# Reshaping a minibinder against a bS18 acetyltransferase

The binder covers a patch of exposed β-strands, mixing greasy and charged side chains, with a helix on one side and a tyrosine-bearing loop on the other. This surface belongs to the [ribosomal protein bS18]-alanine N-acetyltransferase of Desulfuromonadales.

Target: MPDCHTIRQMTPEDLEAVLALESTCYRQPWSRELFLRELENPHAEIDLLWIGNRLAGFLCSWMIGPELEIHNVATSPELRRGGVGSSLLRHVLSRGRSRGLERAFLEVRKGNLAAIALYRAFGFSTVAVRTGYYQDGEDALIMELHEADAPE

Starting 72-residue binder: MSEETIENAKYLLARYPNAELEVFDDYVEITLYRRGNPDAEPPVSEIADPEELYEWLKDYTGSEEKAALVLE

A model of the two together, with the target as the first chain:
Amino acid sequence: MPDCHTIRQMTPEDLEAVLALESTCYRQPWSRELFLRELENPHAEIDLLWIGNRLAGFLCSWMIGPELEIHNVATSPELRRGGVGSSLLRHVLSRGRSRGLERAFLEVRKGNLAAIALYRAFGFSTVAVRTGYYQDGEDALIMELHEADAPE
Amino acid sequence: MSEETIENAKYLLARYPNAELEVFDDYVEITLYRRGNPDAEPPVSEIADPEELYEWLKDYTGSEEKAALVLE
């Protein structure tokens, strides 16, 4: 049988699953308090992708006016086949378009070649480099997608 | 500066890995790390009042709506 998956927004009941996945994906994971505060921010949405009852990934974003800012895209290490991140990103961009999206942007570690390739496939391009941006000294790429230039 | 204002600034800055906020008795310090030049000390801003914090965040983020998270 093909795996069923669903995407829905986070609620406080999902907090433990989100914290567990966050800790496997990031060296300095966001705290419980920070995730709860994000749920209170009307600009913020956290979209969860579930395969059955397993959390396969999540995407944290802010939408302020016509601009979408993607902060986190986390995927389960066991499920990194390129499909989870793509599904989440497609979902969030589609919702942004229904709300008048004109521009999306994100910051990504220069060495995260897989994520950069994913974003390029969705029409993001690098517009700037921030040298030494991360605390370990790694550069960030600033990538943008403009709705007029986005592939269908 | 109120405790709520400081917590809102920390919340905003959590998504900016090059910025750290440290709380002192009468002010906060925001350090901007730039590791591409090992000979340079990171710039530090001392901020004592909420209007100054708002303006700093507006300049740093380029967004009045983000900076408004710290307004009381």

Every structure and outcome here reflects a computer's prediction of the interface, with nothing measured at the bench. Each step swaps binder residues in the parent, the best design up to that point.

## R34->D/E65->Q

The predicted effect is positive, and this becomes the parent. Binder D34 settles against target T131, where the loop arginine only brushed G132. In helix 3, Q65 keeps target I64 and adds E67. Removing a negative charge beside that glutamate plausibly helps, though either swap could be responsible.

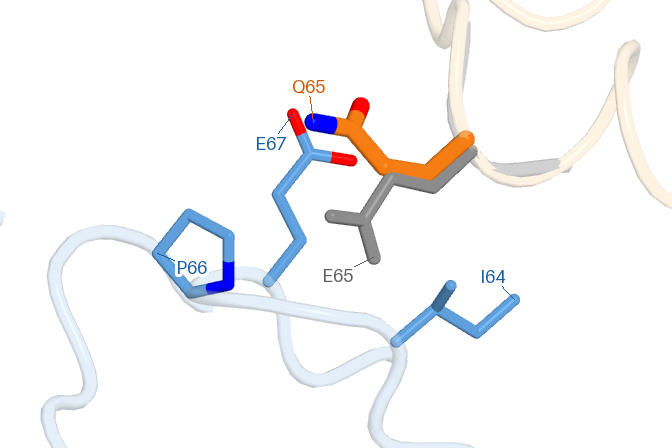
E65->Q near target I64, P66 and E67, the old binder overlaid on the new pose, with old side chains gray, new orange and target residues blue. Throughout, dashed lines are the polar contacts of just the one model drawn; the text counts only contacts that most of the models share.

## L12->M/R15->K

Predicted affinity increases, and both helix 1 swaps carry forward. Binder K15 preserves the arginine's salt bridge to target E38 and hydrogen bond to H71, while its flexible chain also meets W30 and L34. That broader fit may offset binder position 12 losing hold of target W62.

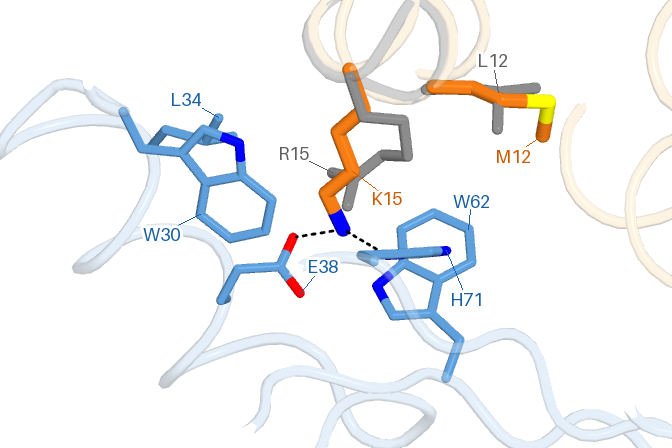
R15->K and L12->M with target W30, L34, E38, W62 and H71.

## Y16->D/Y60->I

This variant is predicted to bind far more weakly, so the parent stays. Binder D16 trades contact with target Y133 for a salt bridge to R130, while I60 in helix 2 lets go of that arginine. Binder R35 also loses its backbone bond to target G132. The new ion pair seems poor compensation.

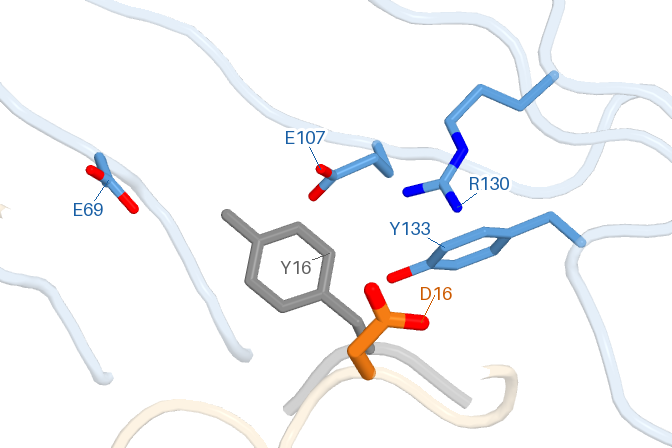
Y16->D among target E69, E107, R130 and Y133.

## Q65->K/K66->R

The pair comes out far behind in the prediction and is dropped. The parent's Q65 touches target I64 and E67, and its K66 forms a salt bridge with target E69. Extra positive charge looks sensible here, but the variant cannot be placed reliably, leaving the cause unclear.

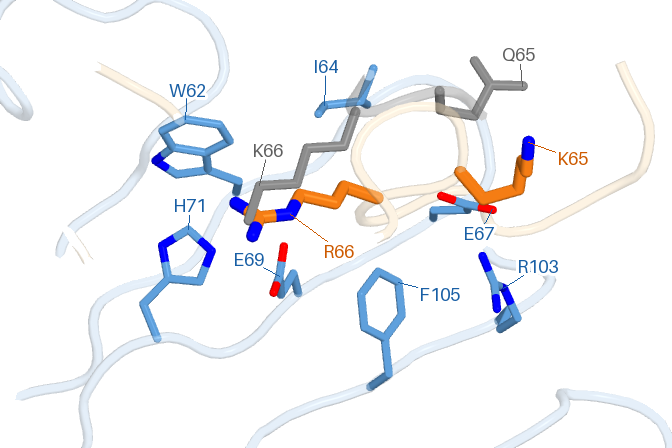
K66->R and Q65->K overlaid on the parent's pose, near target W62, I64, E67 and E69.

## K15->S/Y33->N

The result is a much poorer predicted binder and is discarded. Binder S15 is too short to reach target E38 or cover W30, L34 and W62. Binder position 33 only skims the target loop with either residue, so losing the lysine is the likelier cause.

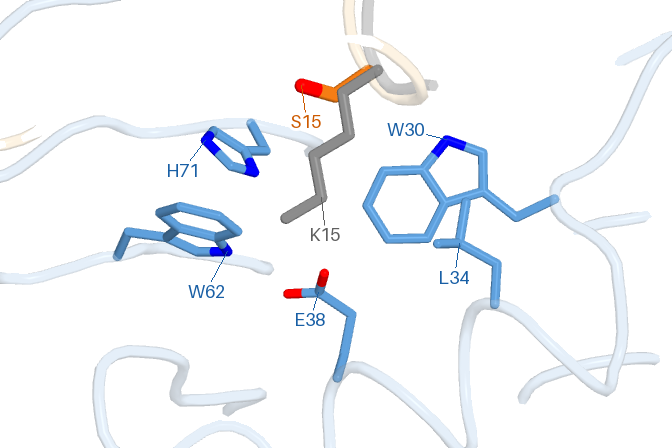
K15->S with target W30, L34, E38, W62 and H71.

## K66->H/L69->F

This design is predicted to bind more tightly and becomes the parent. Binder H66 gives up the salt bridge to target E69 but extends its contacts to E67 and F105. Binder F69 keeps target H43 and W62 while releasing I64, and binder M12 returns to W62. Rings may suit this partly aromatic surface, although neither swap is tested alone.

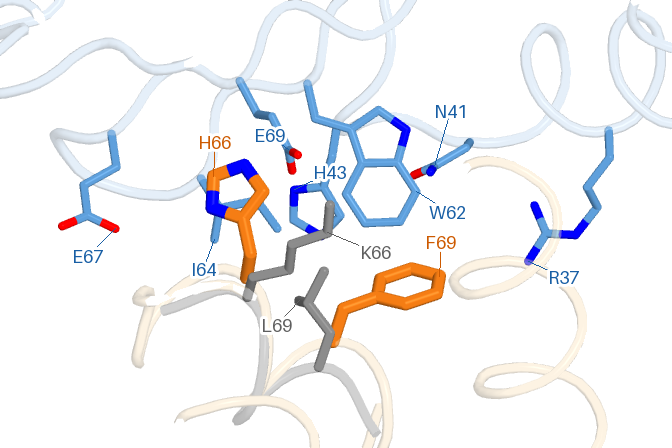
K66->H and L69->F near target H43, W62, I64, E67 and E69.

## M12->F/F69->D

Predicted affinity decreases sharply, and the parent stands. Binder F12 meets target W62 as methionine did. Binder D69 hydrogen-bonds to target H43 and touches I64 but abandons W62. Replacing a ring with a carboxylate beside that tryptophan probably sacrifices hydrophobic burial.

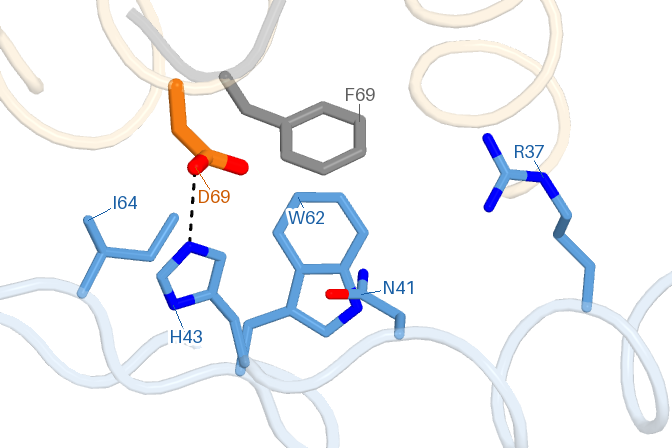
F69->D near target H43, W62 and I64.

## K15->Q/Q65->I

The predicted effect is negative, so neither swap stays. Binder Q15 hydrogen-bonds to target H71 but loses E38, W30, L34 and W62. Binder I65 has the same neighbours as glutamine, which again points toward a long, positive side chain at 15.

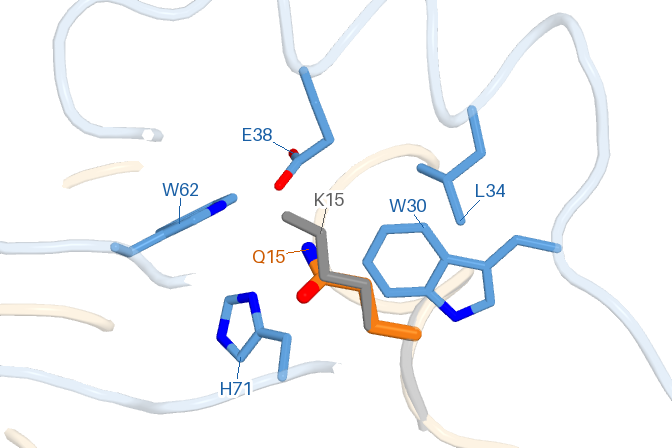
K15->Q with target W30, L34, E38, W62 and H71.

## R35->Q/E72->Q

This pair falls behind in the prediction and is set aside. Binder Q35 adds hydrogen bonds to the backbone of target Y133 and Y134, while terminal Q72 keeps its bond to target H43 but fits less closely. Binder P17 slips off target Y134. Extra hydrogen bonds apparently guarantee little.

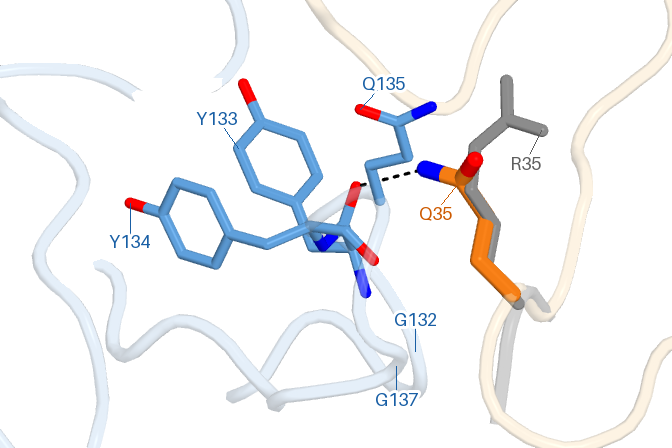
R35->Q beside target G132, Y133, Y134 and Q135.

## R35->E/Y60->F

The variant is a far poorer predicted binder and goes no further. Binder E35 retains target G132, Y134 and Q135, and F60 retains R130, so the contacts do not explain it. The charge reversal or the missing hydroxyl could matter.

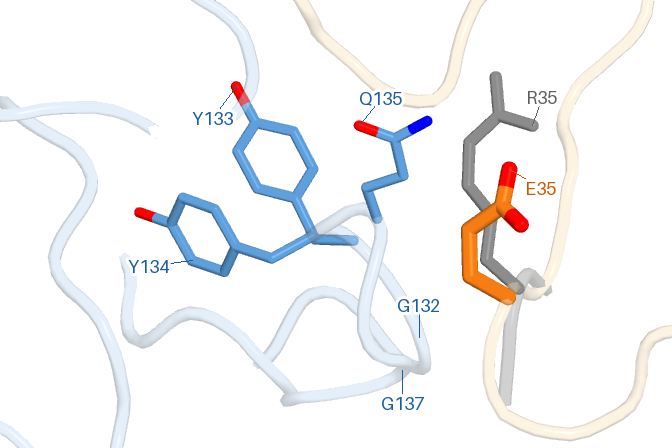
R35->E beside target G132, Y133, Y134 and Q135.

## Y16->R/D34->F

Predicted affinity decreases steeply, leaving the parent in place. Binder R16 replaces tyrosine's hydrogen bond to target E69 with salt bridges to E69 and E107, but sits near the like-charged R130. Binder F34 loosens from target T131. Repulsion and a disturbed loop are both plausible costs.

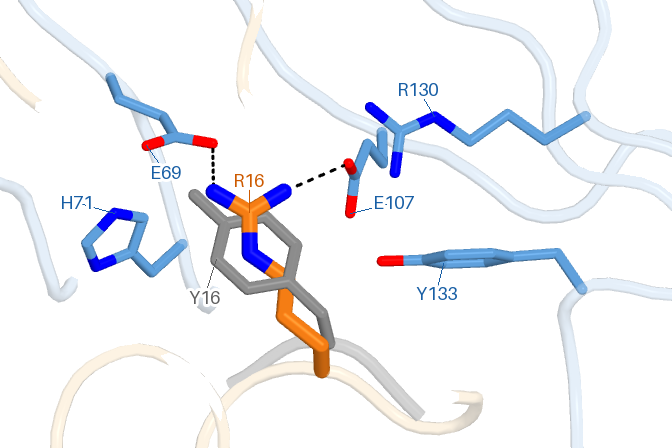
Y16->R among target E69, E107, R130 and Y133.

## Y16->F/N18->Q

Predicted affinity is essentially unchanged, and the parent is retained. Binder F16 loses the hydrogen bond to target E69 and leans on Y133. Binder Q18 keeps its backbone pairing with Y133 and adds a bond to the target's T131 backbone. The ring at 16 may matter more than its hydroxyl.

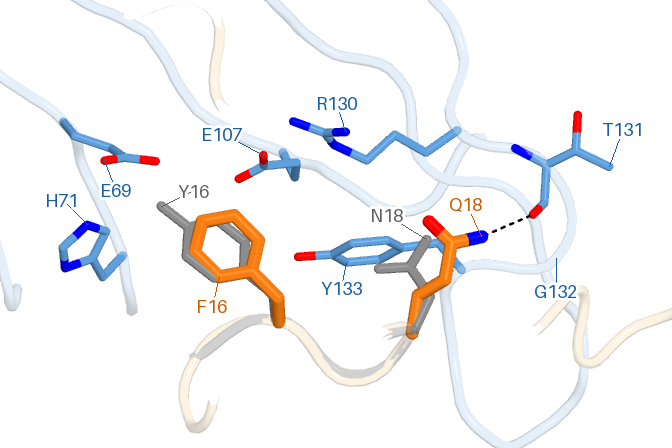
N18->Q and Y16->F near target E69, R130, T131 and Y133.

## D34->S/G36->W

The predicted effect is strongly negative, and both swaps are dropped. Binder S34 pulls back from target T131, and bulky W36 merely grazes G137. Between them, binder R35 loses target Y134 and its backbone bond to G132, suggesting a distorted loop.

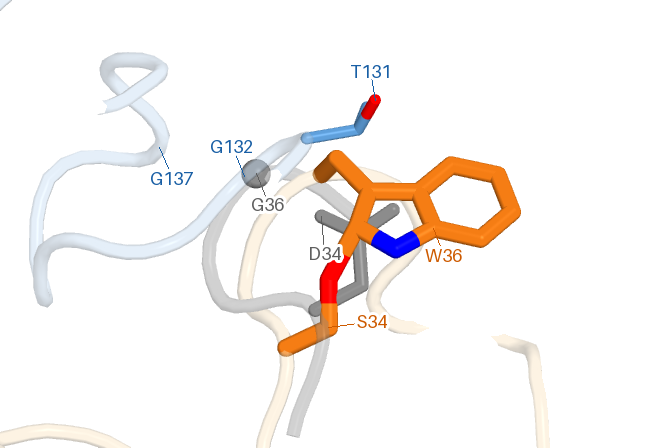
G36->W and D34->S beside target T131, G132 and G137.

## K15->R/H66->F

This variant comes out about level in the prediction, so the parent remains. Binder R15 keeps the target E38 salt bridge and bonds to H71, though it misses W30 and L34. Binder F66 touches the same residues as histidine, consistent with either ring serving.

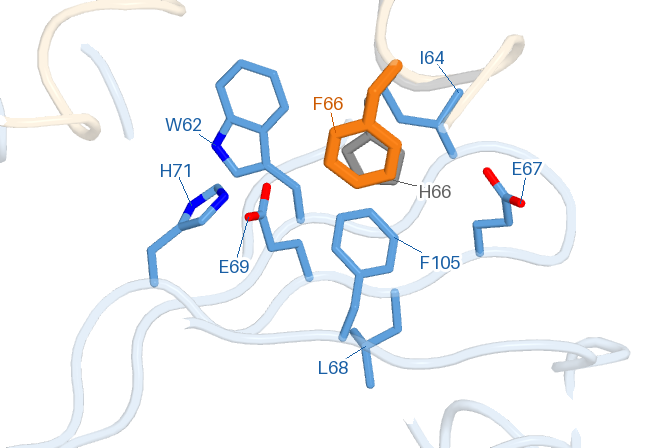
H66->F near target W62, I64, E67, E69 and F105.

## N18->W/G62->E

Binding is predicted to be much weaker, and the pair is discarded. In the parent, binder N18 and G62 use their backbones to bond with target Y133 and R103, respectively. Larger side chains might crowd these close approaches, but the variant's placement is too uncertain to tell.

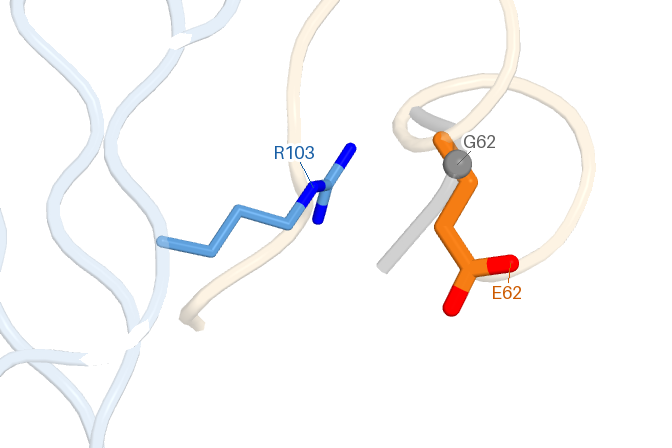
G62->E overlaid on the parent's pose, beside target R103.

## Y11->N/Y33->R

This variant lands far behind in the prediction and is not kept. The parent's Y11 lies across target L34, R37 and W62 and hydrogen-bonds to E38 and N41, whereas its Y33 is peripheral. Losing Y11 is the natural suspect, though no dependable bound structure emerges to check.

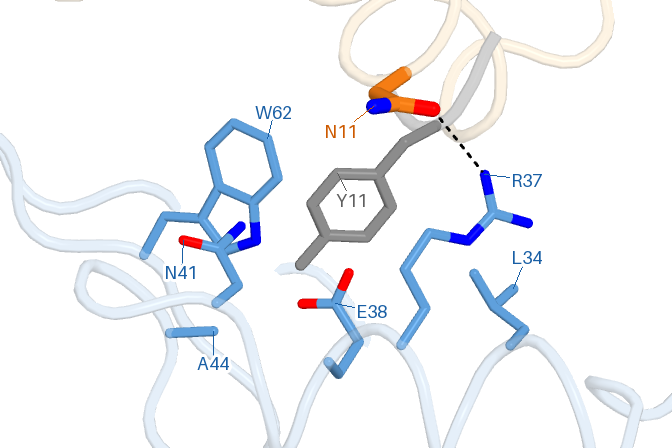
Y11->N overlaid on the parent's pose, near target L34, R37, E38, N41 and W62.

## The final design

The best design carries L12->M/R15->K/R34->D/E65->Q/K66->H/L69->F. It is a far better predicted binder than the start, with a confidently modelled interface.

Final sequence: MSEETIENAKYMLAKYPNAELEVFDDYVEITLYDRGNPDAEPPVSEIADPEELYEWLKDYTGSEQHAAFVLE

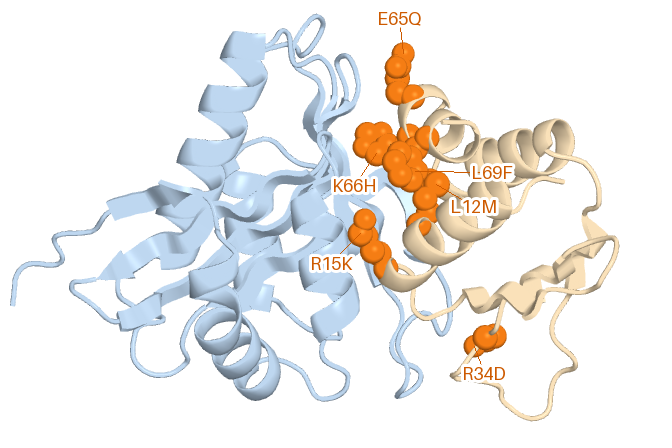
The final complex, target pale blue and binder pale orange, with side chains that differ from the start as orange spheres.

## What this target wants

Since swaps come in pairs, individual preferences are inferences. The predictions favor surrounding target W62 with rings and long side chains: binder Y11, which also bonds to the target helix, lysine or arginine at 15 to reach target E38, histidine or phenylalanine at 66, and phenylalanine at 69. Neutral glutamine at binder 65 appears to suit target E67.

Around the target's R130–Q135 stretch, they favor an uncharged ring at binder 16 and keeping N18 or Q18, D34, R35 and Y60, with glycines left at 36 and 62.

They disfavor shortening binder 11, neutralizing 15, putting charge at 16 or aspartate at 69, and adding bulk to the contacting loops. A new salt bridge or hydrogen bond does not reliably repay lost packing.